The target is a DUF3575 domain-containing protein from Cyclobacterium, and the sequence here may be just one domain of it.

Target sequence: MAQGEFSKINTYASIGAVPGLEALMNVEILINDGGYLTWYGRAGLGYSGIILAEGGPGVLAAMTLLTGKKNHHLELNGGAFVGYDNYHDDTFVLPSLDLGYRFQKPSGGILFKVKAGILGLGLGLGYSF

Starting binder: SIEDYIENQISIGTIQVDKVKEKRKLKKELKENPEKAEEIKKKLADLQIETTIKMVEKGIKQIKLAIEIVKENQ

Backbone model:
Amino acid sequence: MAQGEFSKINTYASIGAVPGLEALMNVEILINDGGYLTWYGRAGLGYSGIILAEGGPGVLAAMTLLTGKKNHHLELNGGAFVGYDNYHDDTFVLPSLDLGYRFQKPSGGILFKVKAGILGLGLGLGYSF
Amino acid sequence: SIEDYIENQISIGTIQVDKVKEKRKLKKELKENPEKAEEIKKKLADLQIETTIKMVEKGIKQIKLAIEIVKENQ
């Protein structure tokens, strides 16, 4: 498929720290790769929060935007994490906004990312199908 | 600078700690005054919105600061 150059599904583990805390398993599903930007819908499952405030297990819903059509991409993520804090016995919502670098071959293979944003610095490692 | 980046990180943490303190206060008021539930739930929603806006503003600043650090160390 000539215009479907990008992998349709990405999976990766992501970790991050300071001031936030993140440990997520993520799936990204291709929305559009025909324009200048490549768009993925992102869902994550795991743990997130802010140190000394609220944190716990939950889910992330986000959009991932990539620039470039080769192996190296500027990445923008935006969305929200909804979690449950057992210490406070309460549900919480945190915004997610990050800019980063991603290594992802359009044809698939190993996926690596680094990011900086609201929750601090983060890394991701996984596979693009 | 790195100092500005760390300062902004602390500010993000402070925003969330302050949000949690106010949220706890409002939830206590809700439990003690169930007849005021709609008023207190509106205050909780407003707190979430206001905190989210502050967090996004700080997040944009954090991203700008990270870019500046990378440029300065090329």
């Amino acid at each position: 498929m000539a215009q479907g150059e990008f992998s349709k599904i990405n999976t990766y583990a992501s970790i991050g720290a300071v001031p936030g805390l993140e440990a997520l398993m993520n799936v990204e599903i291709l929305i559009n790769d025909g324009g200048y930007l490549t768009w993925y819908g992102r869902a994550g499952l795991g743990y997130s929060g802010i140190i000394l405030a609220e944190g716990g297990p939950g889910v992330l819903a986000a959009m991932t935007l990539l620039t470039g059509k080769k192996n190296h991409h500027l990445e923008l993520n935006g969305g929200a994490f909804v979690g449950y804090d057992n210490y406070h016995d309460d549900t919480f919502v945190l915004p997610s906004l990050d800019l980063g670098y991603r290594f992802q071959k359009p044809s698939g293979g190993i996926l690596f990312k680094v990011k900086a944003g609201i929750l601090g610095l983060g890394l991701g490692l996984g596979y693009s199908f | 600078s790195i100092e500005d980046y760390i300062e902004n990180q602390i500010s993000i943490g402070t925003i969330q700690v302050d949000k949690v303190k106010e949220k706890r206060k409002l939830k206590k008021e809700l439990k003690e005054n169930p007849e005021k539930a709609e008023e207190i739930k509106k205050k909780l929603a407003d707190l979430q919105i206001e905190t989210t806006i502050k967090m996004v503003e700080k997040g944009i600043k954090q991203i700008k600061l990270a870019i500046e650090i990378v440029k300065e160390n090329q």

Every structure and binding outcome below is a computed prediction, and none has been measured.

## Candidate 1: I63N

In the binder's second helix, I63 rests against L97, D98 and L99 on a target strand. I63N replaces this hydrophobic side chain with a small polar amide.

The candidate is predicted to bind about as well as the starting design, which remains the current lead. N63 keeps only the contact with L99, while the binder's Q9 moves its hydrogen bond from the backbone of target V18 to that of I118. Isoleucine's wider contact here appears dispensable.

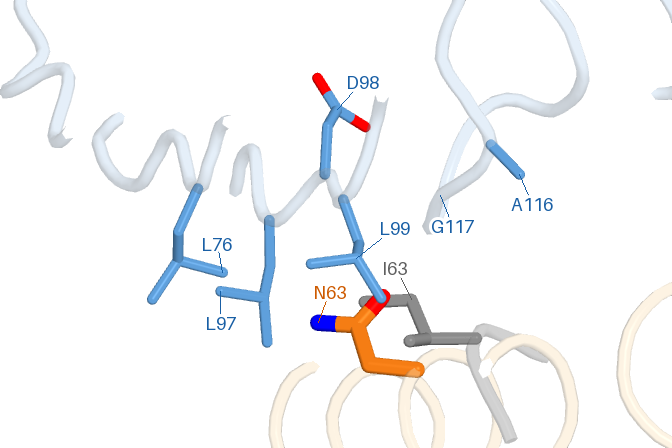
I63N beside target L97, D98 and L99, with the old side chain in gray, the new one in orange and target residues in blue. In every panel, a dashed line is a polar contact in that particular model; the text counts only contacts that most of the models share.

## Candidate 2: Q62N

Next door, the binder's Q62 lies against target G117. Q62N keeps the amide but shortens the side chain by one carbon.

This is expected to be a weaker binder, and it is set aside. The prediction gives no reliable placement on the target. Since glycine has no side chain to meet a partner halfway, position 62 may need the longer reach.

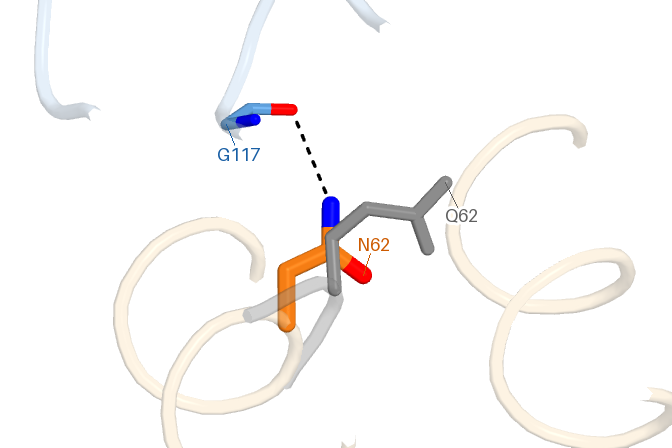
Q62N shown with target G117.

## Candidate 3: Q9M/K23F

Both substitutions put hydrophobic side chains into the first helix. The binder's Q9 touches target P19 and hydrogen-bonds to the backbone of V18. Its K23 forms salt bridges with target E54 and D90 and a hydrogen bond to the backbone of T91.

The pair is predicted to bind far worse and is dropped. No dependable complex emerges. Phenylalanine cannot replace lysine's charge beside two acidic residues, which is a plausible cause, but methionine at position 9 could also contribute.

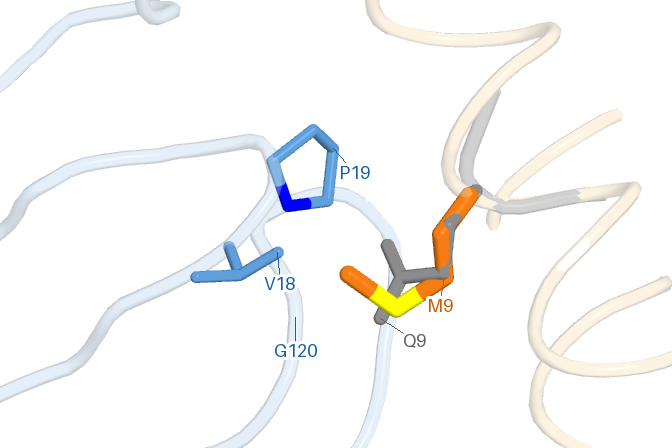
Q9M near target V18 and P19, with the variant laid onto the earlier design's pose.

## Candidate 4: V56P

V56, in the binder's second helix, only grazes target P95, L97 and I118. V56P puts a proline there.

Predicted binding is worse, so valine stays. The binder's position on the target becomes uncertain. Proline lacks the backbone NH that helical hydrogen bonding needs, so the likely cost is a distorted helix more than the loss of valine's light contacts.

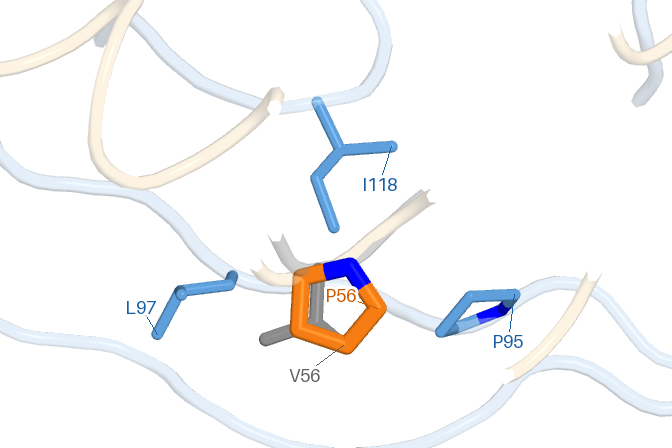
V56P with target P95, L97 and I118.

## Candidate 5: K23T/R24F

K23T/R24F removes two neighboring positive charges from the binder. K23 engages target E54, D90 and T91, while R24 forms a salt bridge with D90, leans on H88 and hydrogen-bonds to the H88 backbone.

The result is expected to be a much weaker binder, and neither substitution is kept. With no trustworthy pose to inspect, the effects cannot be separated. Together they probably leave this acidic part of the target short of partners.

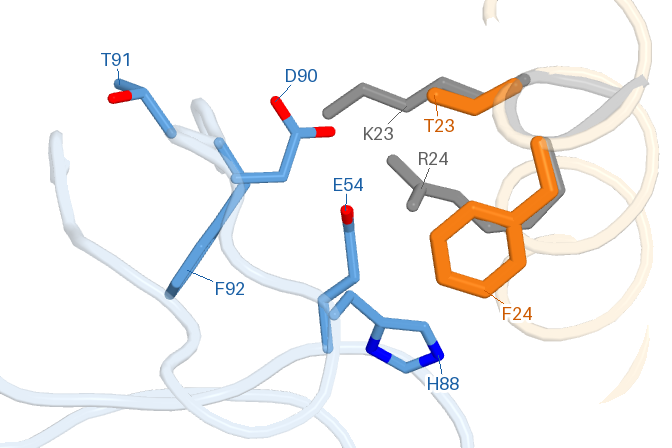
K23T/R24F near target E54, H88, D90 and T91, with the variant laid onto the earlier design's pose.

## Candidate 6: G13M/I63M

This candidate places a methionine in each helix. The binder's G13 makes only glancing contact with target I50, and I63 sits against target L97, D98 and L99.

It is predicted to bind better and becomes the current lead, carrying both substitutions forward. M13 reaches target P19, I51 and L52. M63 keeps isoleucine's partners and adds target L76. Flexible, nonpolar methionine plausibly suits both hydrophobic patches, and replacing glycine may also steady the first helix. The share due to each substitution is unknown.

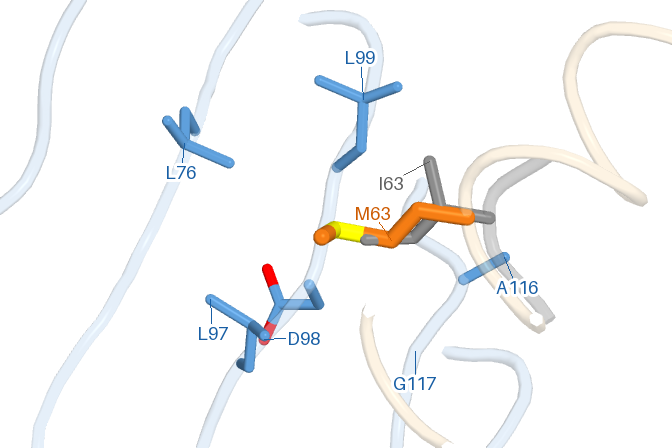
I63M among target L76, L97, D98 and L99.

## Candidate 7: K23H/V56W

K23H puts a shorter, mostly neutral side chain where the binder's lysine meets target E54, D90 and T91. V56W puts a large ring where valine brushes target P95 and L97.

Binding is predicted to be far worse than for the current lead, which stands. The complex cannot be modelled with confidence. Lost salt bridges, crowding by tryptophan or both could be responsible. Every candidate that has changed K23 has fared badly, though each also carried a second substitution.

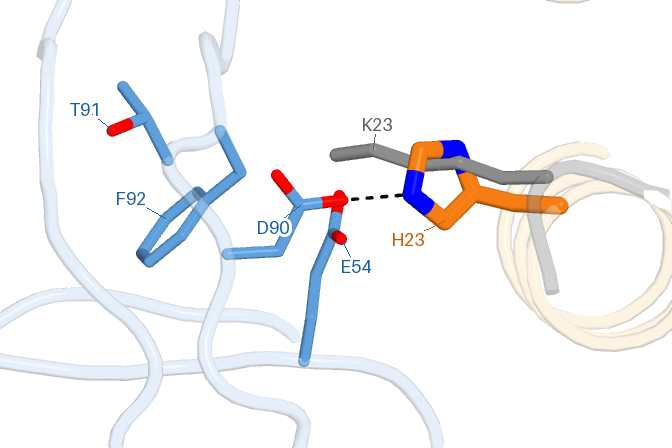
K23H with target E54, D90 and T91.

## Candidate 8: I60L

The binder's I60 is just within reach of target L97. I60L changes the branching of this second-helix side chain while preserving its size and hydrophobicity.

Predicted binding is essentially unchanged, and the current lead keeps I60. L60 does settle more fully against L97, but closer contact with this one leucine apparently adds little.

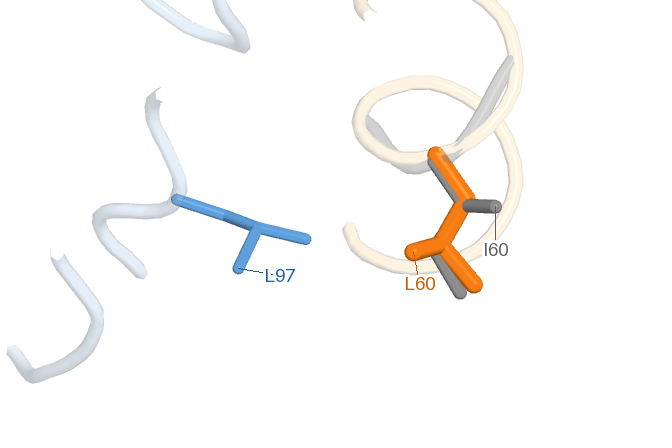
I60L next to target L97.

## Candidate 9: M13E

The binder's M13 covers P19, I51 and L52 in the target's loops. M13E introduces a negative charge there.

The candidate is expected to bind about as well as the current lead, so methionine stays. E13 touches only P19, suggesting that the contacts with I51 and L52 are not essential. The earlier predicted gain may owe more to M63, or to simply replacing glycine with a helix-friendly residue, as both methionine and glutamate are.

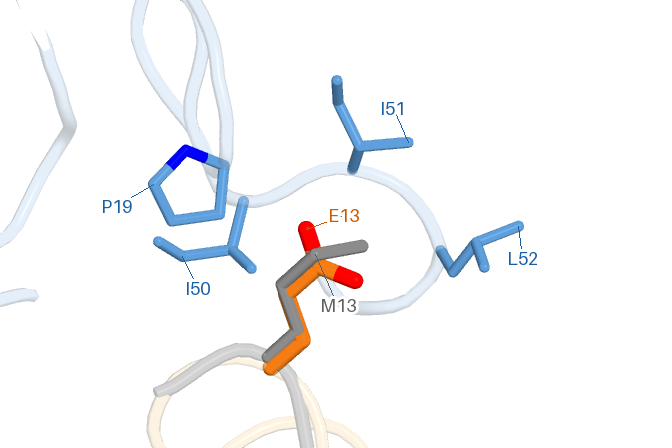
M13E with target P19, I51 and L52.

## Candidate 10: M55W/M63Y

Two methionines in the binder's second helix become aromatic. M55 lies against target P95, and M63 against target L76, L97, D98 and L99.

This pair is predicted to bind much worse and is discarded. It yields no convincing arrangement on the target. Broad, rigid rings may not fit where methionine can bend along the surface, although either substitution could be the main problem.

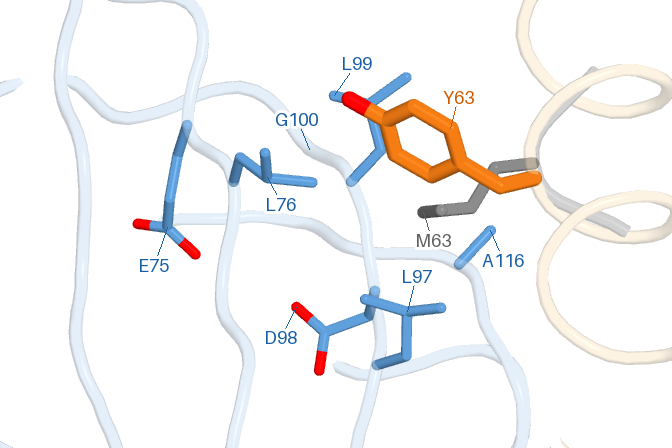
M63Y near target L76, L97, D98 and L99, with the variant laid onto the earlier design's pose.

## Candidate 11: R24N/M63W

In the current lead, the binder's R24 leans on target H88, and M63 spans target L76 and L97 through L99. R24N/M63W shortens and neutralizes the first and enlarges the second.

A far weaker binder is expected, and the current lead is retained. The binding pose is left unresolved. Position 63 has accommodated isoleucine, asparagine and methionine, while both candidates with an aromatic there have fared poorly. That suggests limited room, but the loss of arginine could also explain this result.

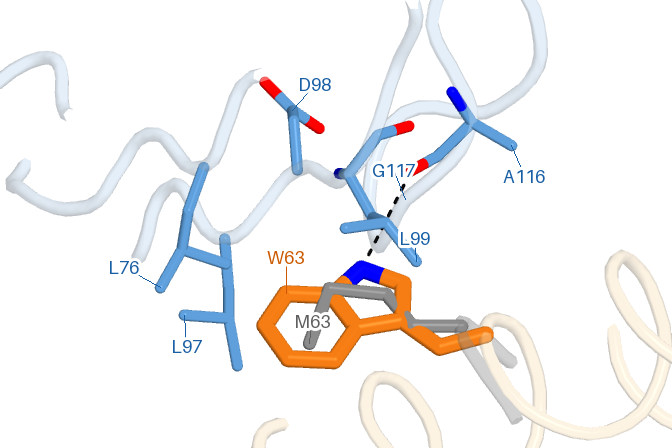
M63W with target L76, L97, D98 and L99.

## Candidate 12: Q9S

The binder's Q9 touches target P19 and hydrogen-bonds to the backbone of V18. Q9S substitutes a much shorter polar side chain.

The candidate is predicted to bind better and takes over as the current lead. S9 stays against P19 but gives up the hydrogen bond. Elsewhere, binder V17 gains contact with target A53 and binder M55 with target I50, while binder M13 loses target L52. A smaller residue may let the helices seat differently, in a way that outweighs the lost bond.

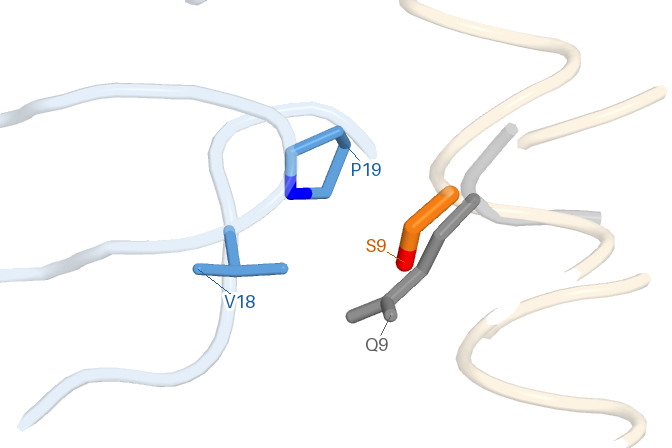
Q9S beside target V18 and P19.

## Candidate 13: Q62E

The binder's Q62 still rests on target G117. Q62E preserves its length and approximate shape while turning the amide into a carboxylate.

Predicted binding improves, and E62 joins the current lead. It touches the same G117 and makes no new salt bridge with the target, so the contacts do not explain the gain. Along with the result for the shorter asparagine, this is consistent with length mattering here and the amide being optional.

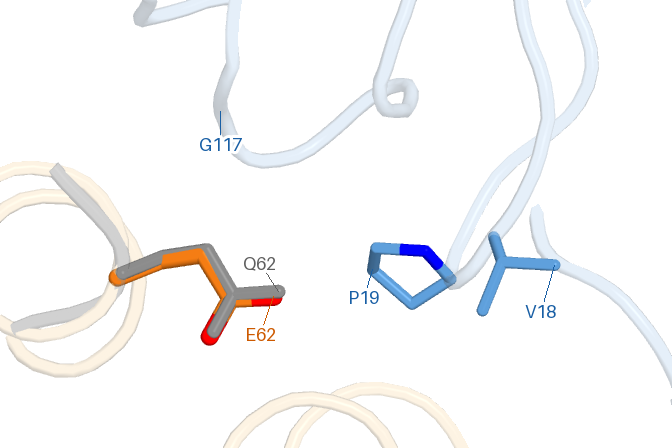
Q62E with target G117, V18 and P19.

## Candidate 14: K19H

K19, in the binder's first helix, forms a salt bridge with target E54. K19H replaces it with histidine.

This single substitution is expected to give a much weaker binder, so lysine stays. H19 has no stable contact with the target, and the binder's K23 also loses its hydrogen bond to the backbone of target T91. Histidine probably lacks both the reach and the charge to hold E54, and the disruption appears to spread one turn along the helix.

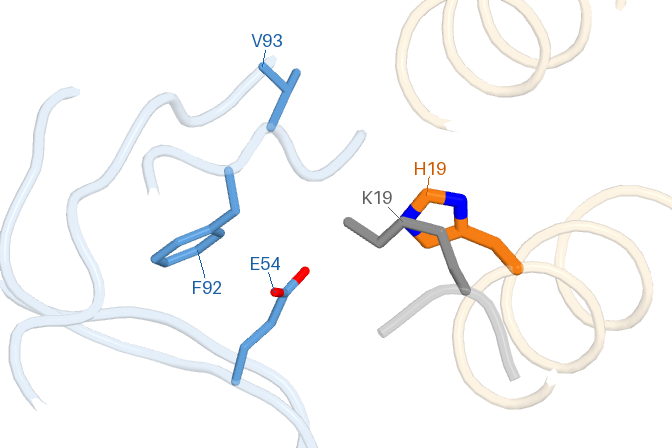
K19H near target E54, F92 and V93.

## Candidate 15: Q16F

The binder's Q16 lies against target I50 and L94, both hydrophobic. Q16F puts an aromatic ring in its place.

The candidate is predicted to bind far worse and is not carried forward. No well-defined complex is found. Hydrophobic neighbors do not guarantee space for a ring: slender glutamine may fit where phenylalanine cannot, and its polar tip may better suit the nearby target E54.

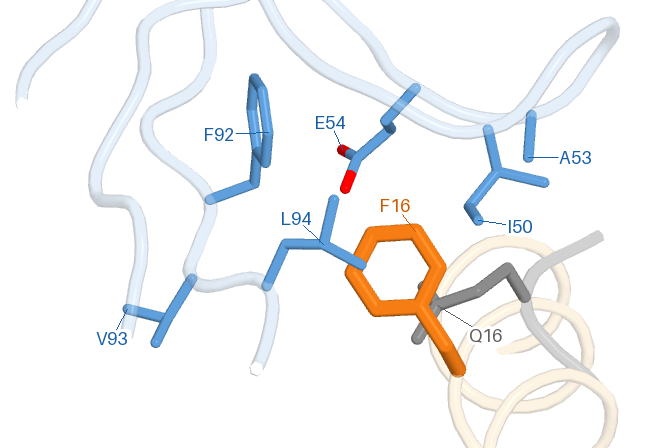
Q16F among target I50, A53, E54 and L94.

## Candidate 16: V20L

V20, in the binder's first helix, contacts target A53, E54 and H88. V20L makes it one carbon larger.

The predicted effect on binding is negligible, and the current lead keeps valine. L20 meets the same partners, while the binder's V17 loses contact with A53. The site seems to accept either aliphatic residue without rewarding the extra size.

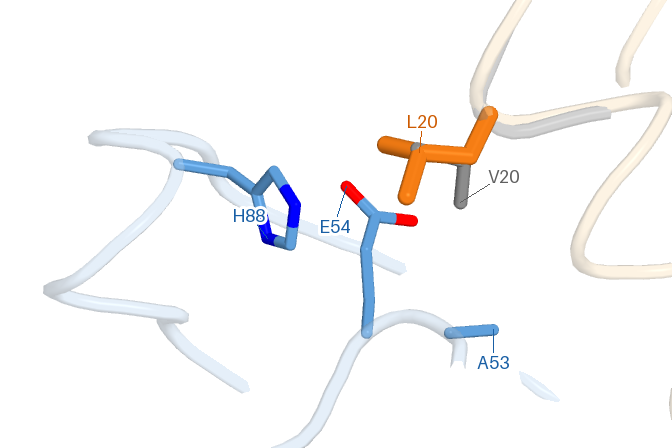
V20L with target A53, E54 and H88.

## Candidate 17: M55Q

The binder's M55 now contacts target I50, P95 and I118. M55Q replaces it with a polar side chain of similar length.

This is expected to be a stronger binder, and it becomes the current lead. Q55 only skims P95 and I118, while the binder's I12 regains contact with I118. Easing the packing at position 55 may help the first helix settle, but the contacts offer no clear explanation for the gain.

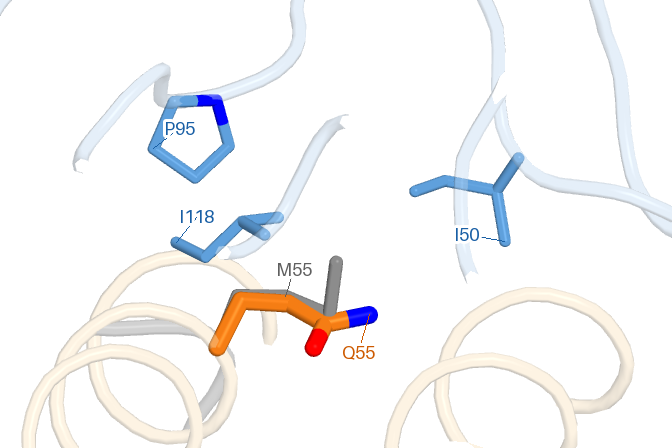
M55Q with target I50, P95 and I118.

## What this target wants

The best design overall carries Q9S/G13M/M55Q/Q62E/I63M. It is predicted to bind far better than the starting design, and its interface is modelled with confidence.

Final binder: SIEDYIENSISIMTIQVDKVKEKRKLKKELKENPEKAEEIKKKLADLQIETTIKQVEKGIKEMKLAIEIVKENQ

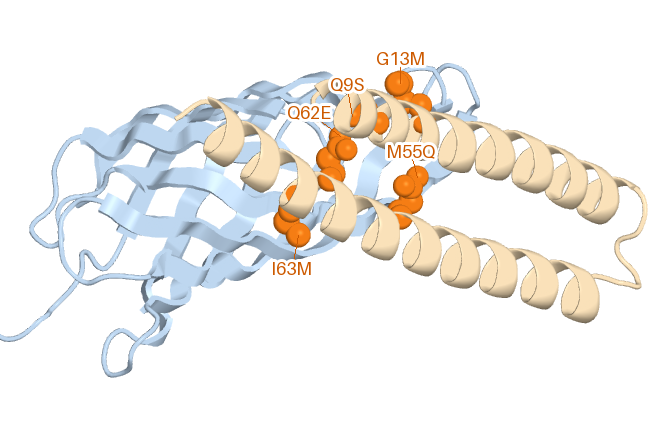
The whole final complex, with the target in pale blue, the binder in pale orange and side chains that differ from the start as orange spheres.

The predictions favor long, positively charged side chains facing the target's acidic residues. In the final model, binder K19 pairs with target E54, and K23 and K27 pair with D90. K23 also hydrogen-bonds to the target's T91 backbone, and binder R24 leans on H88. The evidence is clearest for K19, since K23 and R24 were changed only in double substitutions and K27 was never varied.

Earlier in that helix, the favored choices are a small serine at position 9 beside target P19, and glutamine at 16, which ends up touching target I50, A53 and L94 and hydrogen-bonding to E54. Position 13 accepts methionine or glutamate, and position 20 valine or leucine. Binder I12 and V17, both untested, add hydrophobic contact with the target's loops.

On the second helix, the predictions prefer glutamine to methionine at 55 and glutamate at 62, against target G117. Flexible methionine at 63 fits across target L76 and L97 through L99, though its benefit was never isolated. Binder T52 and V56 rest on target P95, I67 rests on L99, and Q48 hydrogen-bonds to the V93 backbone.

The predictions argue against losing the charge at 19, shortening 62 to asparagine, putting proline at 56 and adding bulky rings. Every candidate that introduced phenylalanine, tyrosine or tryptophan is predicted to bind far worse, although only Q16F tested such a ring alone. They favor matched charges and slender side chains over simply adding hydrophobic bulk.